The target is a tail assembly chaperone from Chloroflexota, possibly a single domain of it.

Target sequence: MTNQTEQTEQTPEVTPEPEPQEEPKYQIDTKAFETSGRSFEFAIYSRLSKSGKAVLDDGKIAGGFGPPAEYMKVMANICSKEPDFLLPGTPITEAVFKLLLANTNKAMTLDEIQSGLTTAWASVIYLKNLSDDVLRRMLDQENDYFIKRAIIRRRRSRSSS

Starting minibinder: MERLRRMLRKDQGYMRRLAERTERLLERIEASGGPSEEDLQRLASYLQILEEYEKAKRAVEAA

Co-folded model of the target and the binder:
């Protein structure tokens, strides 16, 4: 007697839930950010380093009206390479926000996020538990950075017609 | 910078509500005899967002 010994109500397929074990990906929901009454452009600009702001203020974007993508490029190319980009005292969700901005808001897996935090904070061992479970719980909570799961595309094998 | 002033005005309502949430969180912590770990993380997040906003306000005022 196999799984079906008792299975009049189950099919063999029941065992494999919809999982495959896809890593969740996280991204800033920029529409929710703006709908909440905040400027995403300002949130990026305010977090740029002095060097990053100087580049933008130098007049190449002196129209004062760069799109968020330009600010994120500056964060990725300049600010994120500075030693004070993610200080160890930075709250975890703020740090993830900055990692996403430095990644031009391309969705990041928990492993990618964990890697970025561990690299930034490698010299301080007293960091809180950054396990996948802890990060997932923090990022799945409603937060004031509007970080949430991106829509994860199942393997395209789902072409069941 | 006029654009920066507009963005600060846009954000003002949200930041006022966040400050109120911070005050309520502090009141709950005091009433319960101390913060939980979740309380500490939430408080840190609120304070960071408020500080970034206030820092930007000071920069605009100094210009």
């Amino acid at each position: 007697m196999t799984n079906q010994t008792e299975q009049t109500e189950q099919t063999p397929e029941v065992t494999p839930e919809p999982e495959p074990q896809e890593e969740p990906k996280y991204q800033i929901d920029t529409k929710a950010f703006e709908t909440s009454g905040r400027s995403f452009e300002f949130a990026i600009y305010s977090r740029l380093s002095k060097s990053g702001k100087a580049v933008l203020d130098d007049g190449k974007i002196a129209g004062g009206f760069g799109p968020p993508a330009e600010y994120m490029k500056v964060m990725a190319n300049i600010c994120s390479k500075e030693p004070d980009f993610l200080l160890p005292g930075t709250p975890i969700t703020e740090a993830v926000f900055k990692l996403l901005l430095a990644n031009t808001n391309k969705a990041m897996t928990l492993d990618e996020i964990q890697s970025g935090l561990t690299t930034a904070w490698a010299s301080v061992i007293y960091l809180k538990n950054l396990s996948d479970d802890v990060l997932r719980r923090m990022l799945d909570q409603e937060n004031d950075y509007f970080i949430k799961r991106a829509i994860i595309r199942r393997r395209r094998s789902r072409s069941s017609s | 910078m006029e654009r920066l002033r507009r963005m600060l005005r846009k954000d003002q309502g949200y930041m006022r509500r966040l400050a109120e949430r911070t005050e309520r969180l502090l009141e709950r912590i005091e009433a319960s005899g101390g913060p939980s770990e979740e309380d500490l993380q939430r408080l840190a997040s609120y304070l960071q967002i408020l500080e970034e906003y206030e820092k930007a306000k000071r920069a605009v005022e100094a210009a």

Everything said here about structure and binding comes from computed predictions, not from measurement.

What happens with the swap Lys10→Leu in the binder's first helix?

Result: Predicted affinity falls sharply. Lys10 forms a salt bridge with target Glu34 and lies against the target's Gly37–Ser39 loop, whereas the leucine variant cannot be placed reliably on the target. A greasy, uncharged side chain probably suits this polar patch poorly. The starting design remains the baseline.

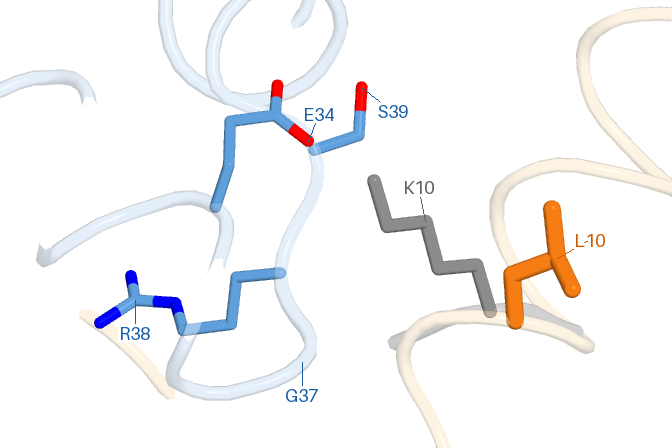
Lys10→Leu overlaid on the baseline pose near target Glu34 and Gly37–Ser39, with the old side chain gray, the new one orange and target residues blue. Each close-up shows one of several predicted models, with close polar atoms joined by dashes; a bond that most other predictions lack is treated as absent in the text.

How does Ala56→Gly, in the second helix, compare?

Result: This variant ranks far lower and is dropped. Ala56 rests its methyl group on target Phe42, and with glycine no dependable binding arrangement emerges. Glycine removes that methyl and tends to loosen helices, either of which could matter in this baseline.

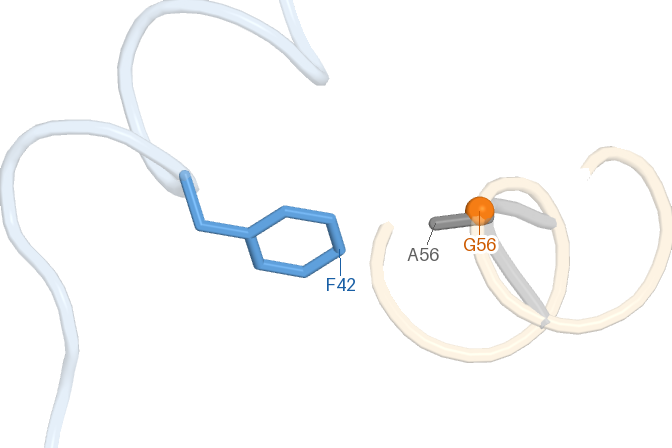
Ala56→Gly overlaid on the baseline pose beside target Phe42.

What does Gln41→Glu do in the binder's second helix?

Result: The swap is predicted to improve binding, and it enters the baseline. The glutamine leans on target Met138. Glutamate keeps that contact, packs against target Ile92, hydrogen-bonds to its backbone and forms a salt bridge with target Lys128. The two side chains have nearly the same shape, so the gain likely comes from a negative charge finding suitable partners.

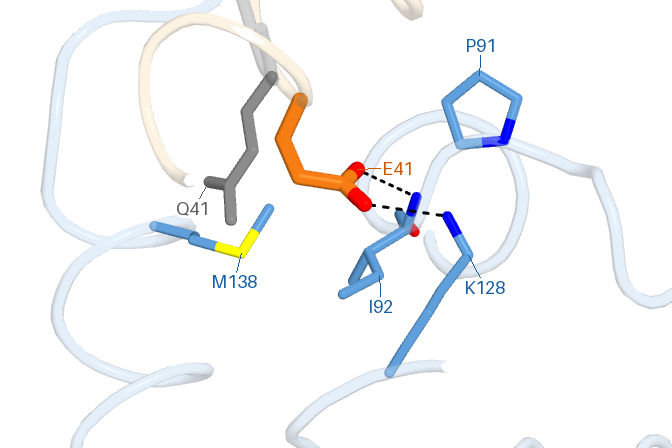
Binder Gln41→Glu with target Pro91, Ile92, Lys128 and Met138.

What about Met7→Arg in the first helix together with Arg42→Lys in the second?

Result: The pair comes out far behind in the prediction and is set aside. Met7 nestles against target Ser39, Glu41 and Phe42, while arginine there makes only a salt bridge to that glutamate. Binder Arg42 hydrogen-bonds to target Gln141, but lysine finds no lasting partner.

The binder also shifts. Its Arg3 loses a salt bridge to target Glu41, its Leu8 leaves target Phe42 and its Lys10 leaves target Arg38. Giving up methionine's hydrophobic fit is a plausible cause, although this variant cannot separate the two swaps.

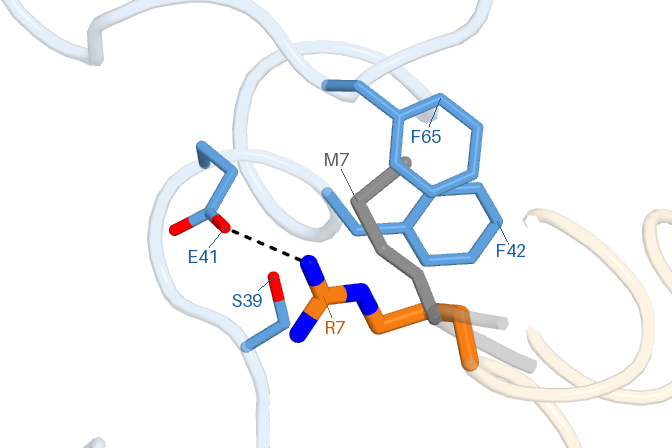
Met7→Arg with target Ser39, Glu41, Phe42 and Phe65.

How does Arg3→His, near the start of the first helix, fare?

Result: The ranking is essentially unchanged, and the baseline keeps arginine. Histidine retains the contact with target Phe65 but gives up the salt bridge to target Glu41. Binder Leu4 now reaches Phe65 too, while binder Met7 stops touching the glutamate. The salt bridge seems dispensable, or perhaps the added packing offsets its loss.

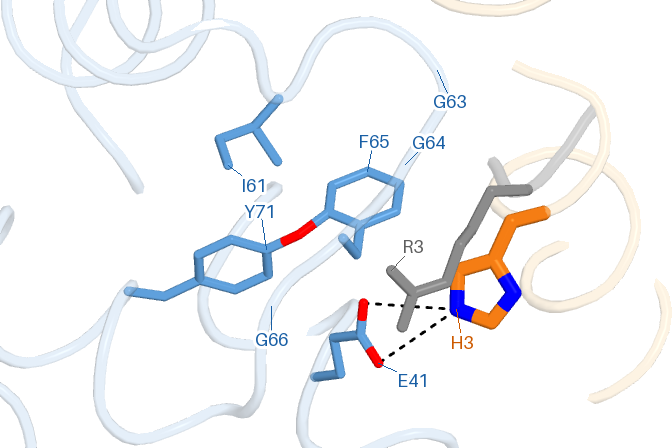
Arg3→His with target Glu41, Phe65, Tyr71 and nearby residues.

What follows from Glu38→Val in the binder's second helix?

Result: Predicted affinity falls, so glutamate stays. It lies along target Arg137 and pairs with its charge, whereas the short, neutral valine makes no consistent target contact. Binder Lys10 also loses touch with target Arg38. The missing ion pair may explain the decline, as may valine's weak tendency to form helices.

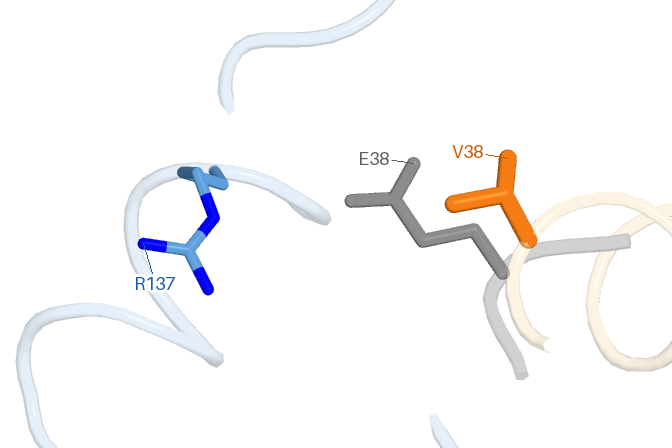
Binder Glu38→Val beside target Arg137.

What is the effect of Ala56→His in the second helix?

Result: The swap is computed to be strongly unfavorable and is not kept. Histidine still touches target Phe42, as alanine does, but the binder moves. Its Arg3 parts from target Glu41 and Phe65, and its Met7 from target Ser39. The ring probably needs more room than this spot offers, disturbing contacts on the other helix.

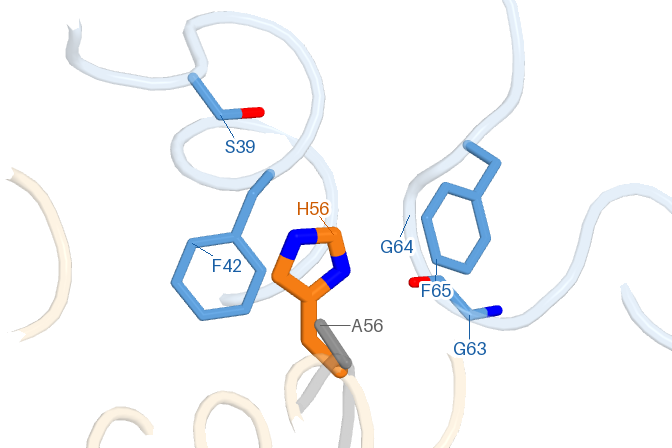
Ala56→His, with the old binder overlaid on the new pose, near target Ser39, Phe42 and Gly63–Phe65.

How do Arg3→Lys and Tyr14→Lys, both in the first helix, perform together?

Result: The variant ranks much lower, and the baseline stands. No trustworthy complex is predicted, so only the old contacts can guide us. Arg3 engages target Glu41 and Phe65. Tyr14 spreads over target Ser36, Arg38, Asp144 and Phe146 and hydrogen-bonds to Asp144. Since position 3 tolerates histidine, losing the broad tyrosine ring is the likelier cause, though neither swap is tested alone.

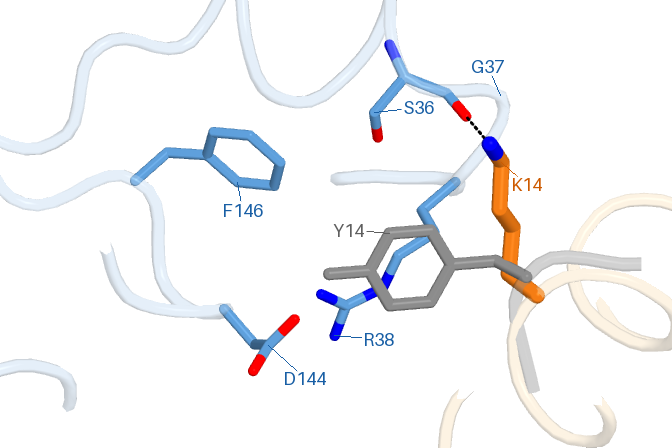
Tyr14→Lys with target Ser36–Arg38, Asp144 and Phe146.

Where does Arg21→Phe, farther along the first helix, leave the design?

Result: It is predicted to impair binding severely and is discarded. Arg21 forms a salt bridge with target Asp144, but phenylalanine holds no stable contact, and binder Tyr14 slips off target Phe146. This suggests that the acidic loop residue favors a positive partner, a role an uncharged ring cannot fill.

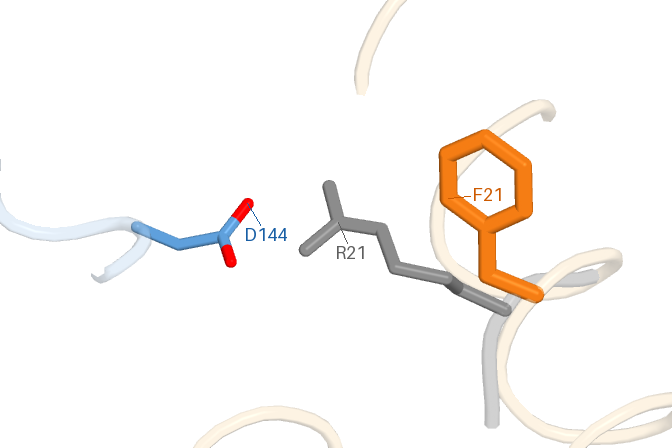
Arg21→Phe beside target Asp144.

What does reversing a charge with Arg42→Glu do in the binder's second helix?

Result: The prediction barely moves, and arginine is retained. The hydrogen bond to target Gln141 disappears with nothing in its place, while neighboring binder Glu41 gains a contact with target Pro91. That hydrogen bond apparently contributes little, which points toward Met7→Arg in the earlier double swap without proving it responsible.

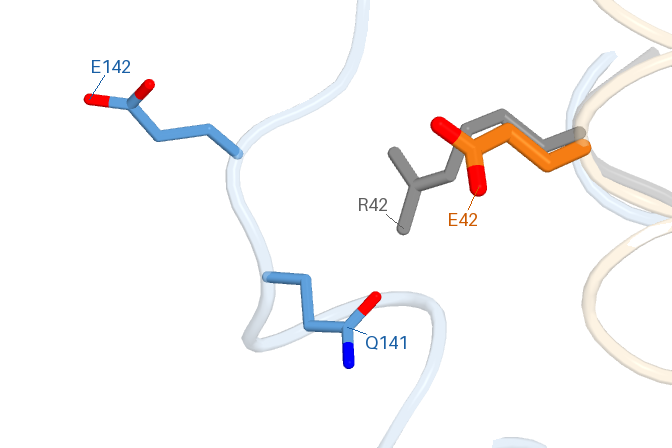
Binder Arg42→Glu near target Gln141 and Glu142.

How does the first helix respond to Leu8→Ala?

Result: Predicted affinity rises, and this variant becomes the baseline. Alanine still touches target Phe42, but the surrounding contacts rearrange. Binder Leu4 leaves Phe42 and packs against target Tyr45, binder Ala56 gains target Ser46, and binder Lys10 comes off target Gly37 and Arg38. The smaller side chain may let the helices settle more comfortably around Phe42, though these mixed gains and losses offer no clear explanation.

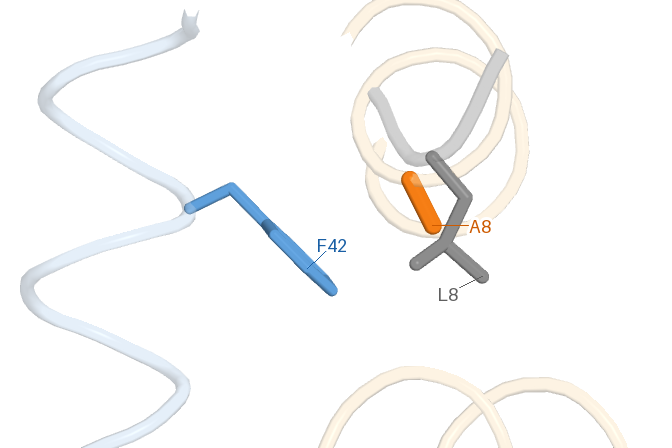
Leu8→Ala beside target Phe42.

What about Met1→Leu, in the loop at the binder's very tip?

Result: The variant comes out behind in the prediction, so methionine stays. Met1 only grazes target Tyr45, and leucine makes no persistent contact. So faint a difference does little to explain the decline.

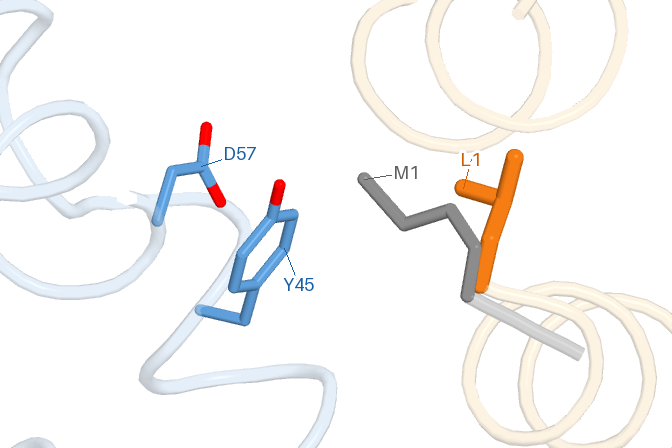
Met1→Leu near target Tyr45 and Asp57.

How does Tyr14→Leu in the first helix combine with Ser45→Ala in the second?

Result: The combination is computed to be highly unfavorable and is left out. The variant has no convincing position on the target. In the baseline, Tyr14 covers target Ser36, Arg38 and Asp144 and hydrogen-bonds to the aspartate, while binder Ser45 merely brushes target Pro91 and Tyr145. Leucine has neither a flat ring nor a hydroxyl, so Tyr14 is again the main suspect, with the second swap still a possible contributor.

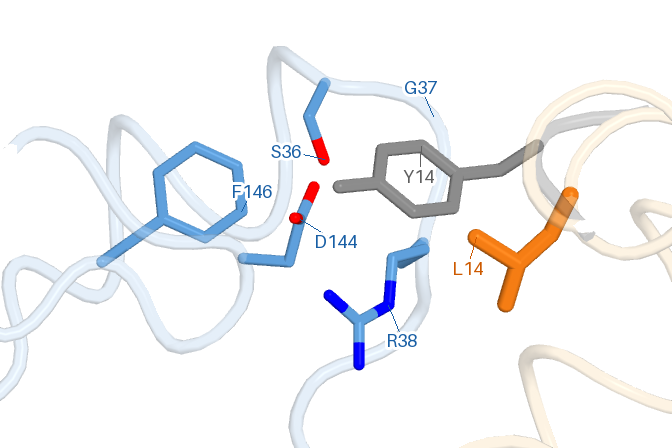
Tyr14→Leu overlaid on the baseline pose with target Ser36–Arg38, Asp144 and Phe146.

What happens when the binder's second helix takes both Ser45→Phe and Gln48→Ile?

Result: Predicted affinity drops steeply, and neither swap is adopted. Ser45 sits lightly against target Pro91 and Tyr145, and Gln48 packs against target Pro91 and Glu94. The variant yields no reliable complex. Phenylalanine might crowd the site, or isoleucine might be a poor neighbor for the charged Glu94, but their effects cannot be told apart.

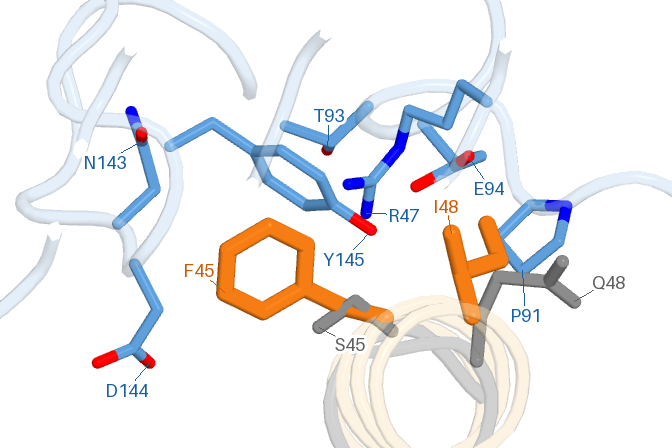
Binder Ser45→Phe and Gln48→Ile overlaid on the baseline pose near target Pro91, Glu94 and Tyr145.

How do Asp11→Ser in the first helix and Leu43→Phe in the second compare with the baseline?

Result: Together they rank far lower and are not carried forward. Asp11 lies against target Arg38 and hydrogen-bonds to the backbone of target Ser39, while Leu43 has no regular target contact. The variant's placement is too uncertain to read. Serine may lack the reach and charge for this loop, or phenylalanine may disturb the binder's own packing.

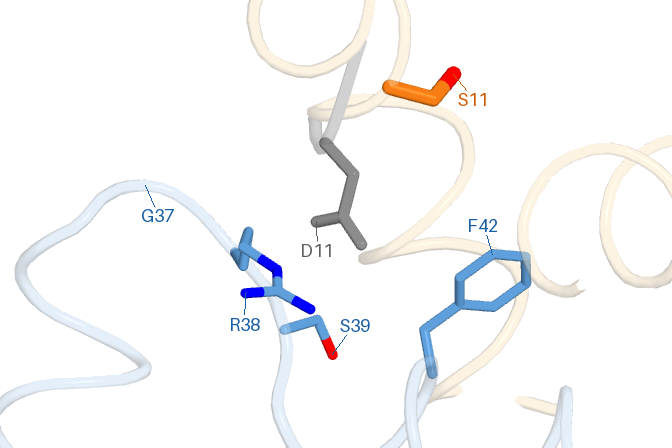
Asp11→Ser overlaid on the baseline pose with target Gly37–Ser39 and Phe42.

What does Tyr46→Gln change in the binder's second helix?

Result: The variant comes out about level in the prediction, leaving the baseline as it is. Both side chains only skim target Asp144. Binder Glu38 regains its salt bridge to target Arg137 and binder Glu41 touches target Pro91, with no clear net benefit. The aromatic ring seems to add little here.

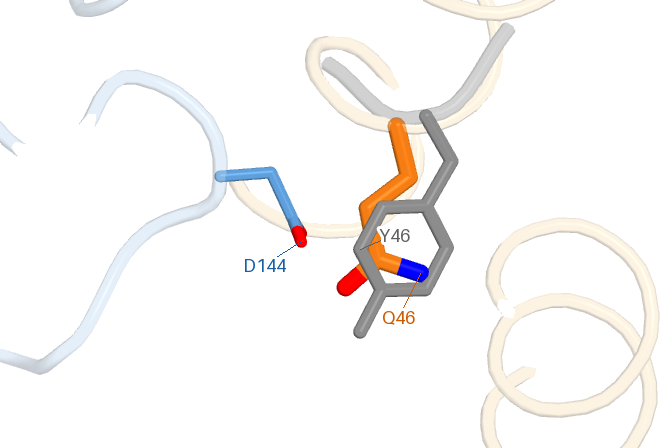
Binder Tyr46→Gln beside target Asp144.

How does Ala44→Ile fare in the same helix?

Result: The swap is predicted to impair binding, so alanine remains. Both residues pack against target Pro91, and the contacts alone do not account for the difference. Isoleucine's branched bulk may fit less easily against the proline ring.

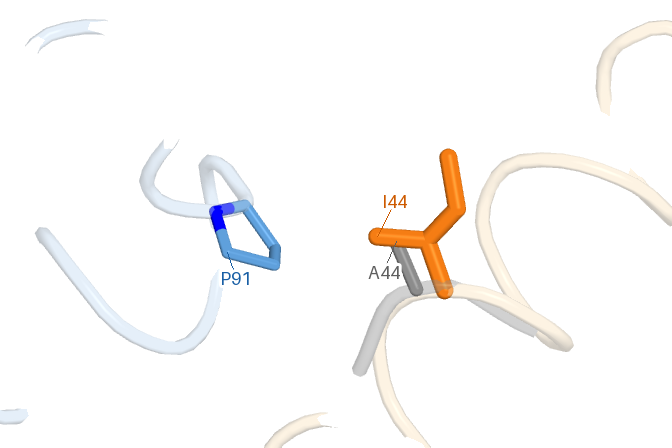
Ala44→Ile beside target Pro91.

What comes of pairing Tyr46→Arg with Ala56→Gly in the binder's second helix?

Result: The pair ranks higher and becomes the baseline. Where tyrosine hardly meets target Asp144, arginine packs against it and forms a salt bridge. Binder Arg21 gives up its own bridge to Asp144, and binder Tyr14 moves its hydrogen bond from that aspartate to target Arg38 while gaining a contact with target Gly37. Binder Asp11 adds packing on target Ser39. Gly56 only grazes target Phe42 and Ser46, on which alanine rests more fully.

Arg46 is the tempting explanation, since Ala56→Gly alone ranks far lower in the starting design. However, the baseline has since acquired Gln41→Glu and Leu8→Ala, so the credit belongs to the pair. A swap's effect can depend on the sequence around it.

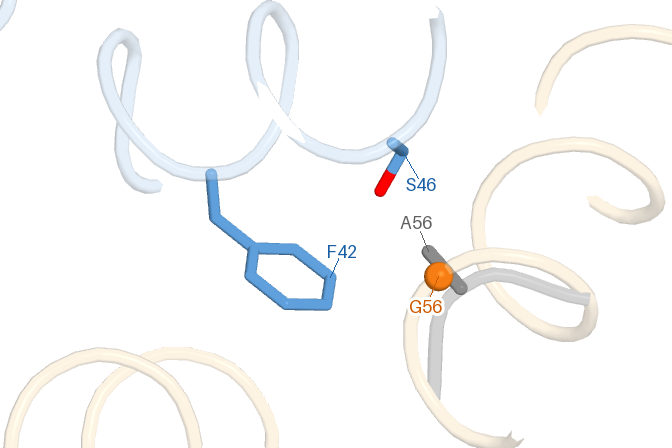
Ala56→Gly with target Phe42 and Ser46.

This variant is the best overall. It carries Leu8→Ala, Gln41→Glu, Tyr46→Arg and Ala56→Gly, ranks far above the starting design and has a confidently predicted interface.

Final sequence: MERLRRMARKDQGYMRRLAERTERLLERIEASGGPSEEDLERLASRLQILEEYEKGKRAVEAA

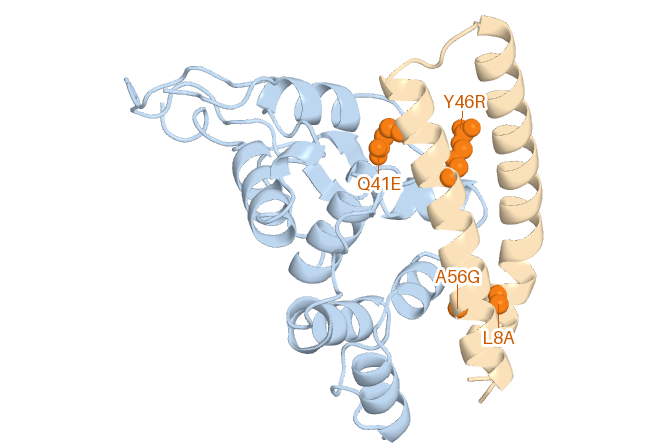
The final complex, with the target pale blue, the binder pale orange and the side chains that differ from the start shown as orange spheres.

For this target, the predictions favor well-fitted nonpolar packing combined with a few well-placed charges. Around target Phe42 and Tyr45, binder Leu4, Met7, Tyr53 and Val60 supply the packing, with small side chains at positions 8 and 56. Target Pro91 is met by binder Ala44 and Gln48, and target Tyr145 by binder Ser45 and Ile49.

Along the target's Ser36–Ser39 stretch, the predictions favor keeping binder Lys10, Asp11 and the aromatic Tyr14, although the latter two are only tested in double swaps. They favor glutamate at binder position 41, which hydrogen-bonds to target Ile92 and Thr93 in the final model, and at binder position 38, near target Arg137. Target Asp144 appears to want a positive partner, supplied first by binder Arg21 and finally by Arg46.

Binder positions 3 and 42 look more forgiving. The predictions argue against extra bulk at binder positions 44 and 56, and against hydrophobic replacements for the charged residues at binder positions 10, 21 and 38.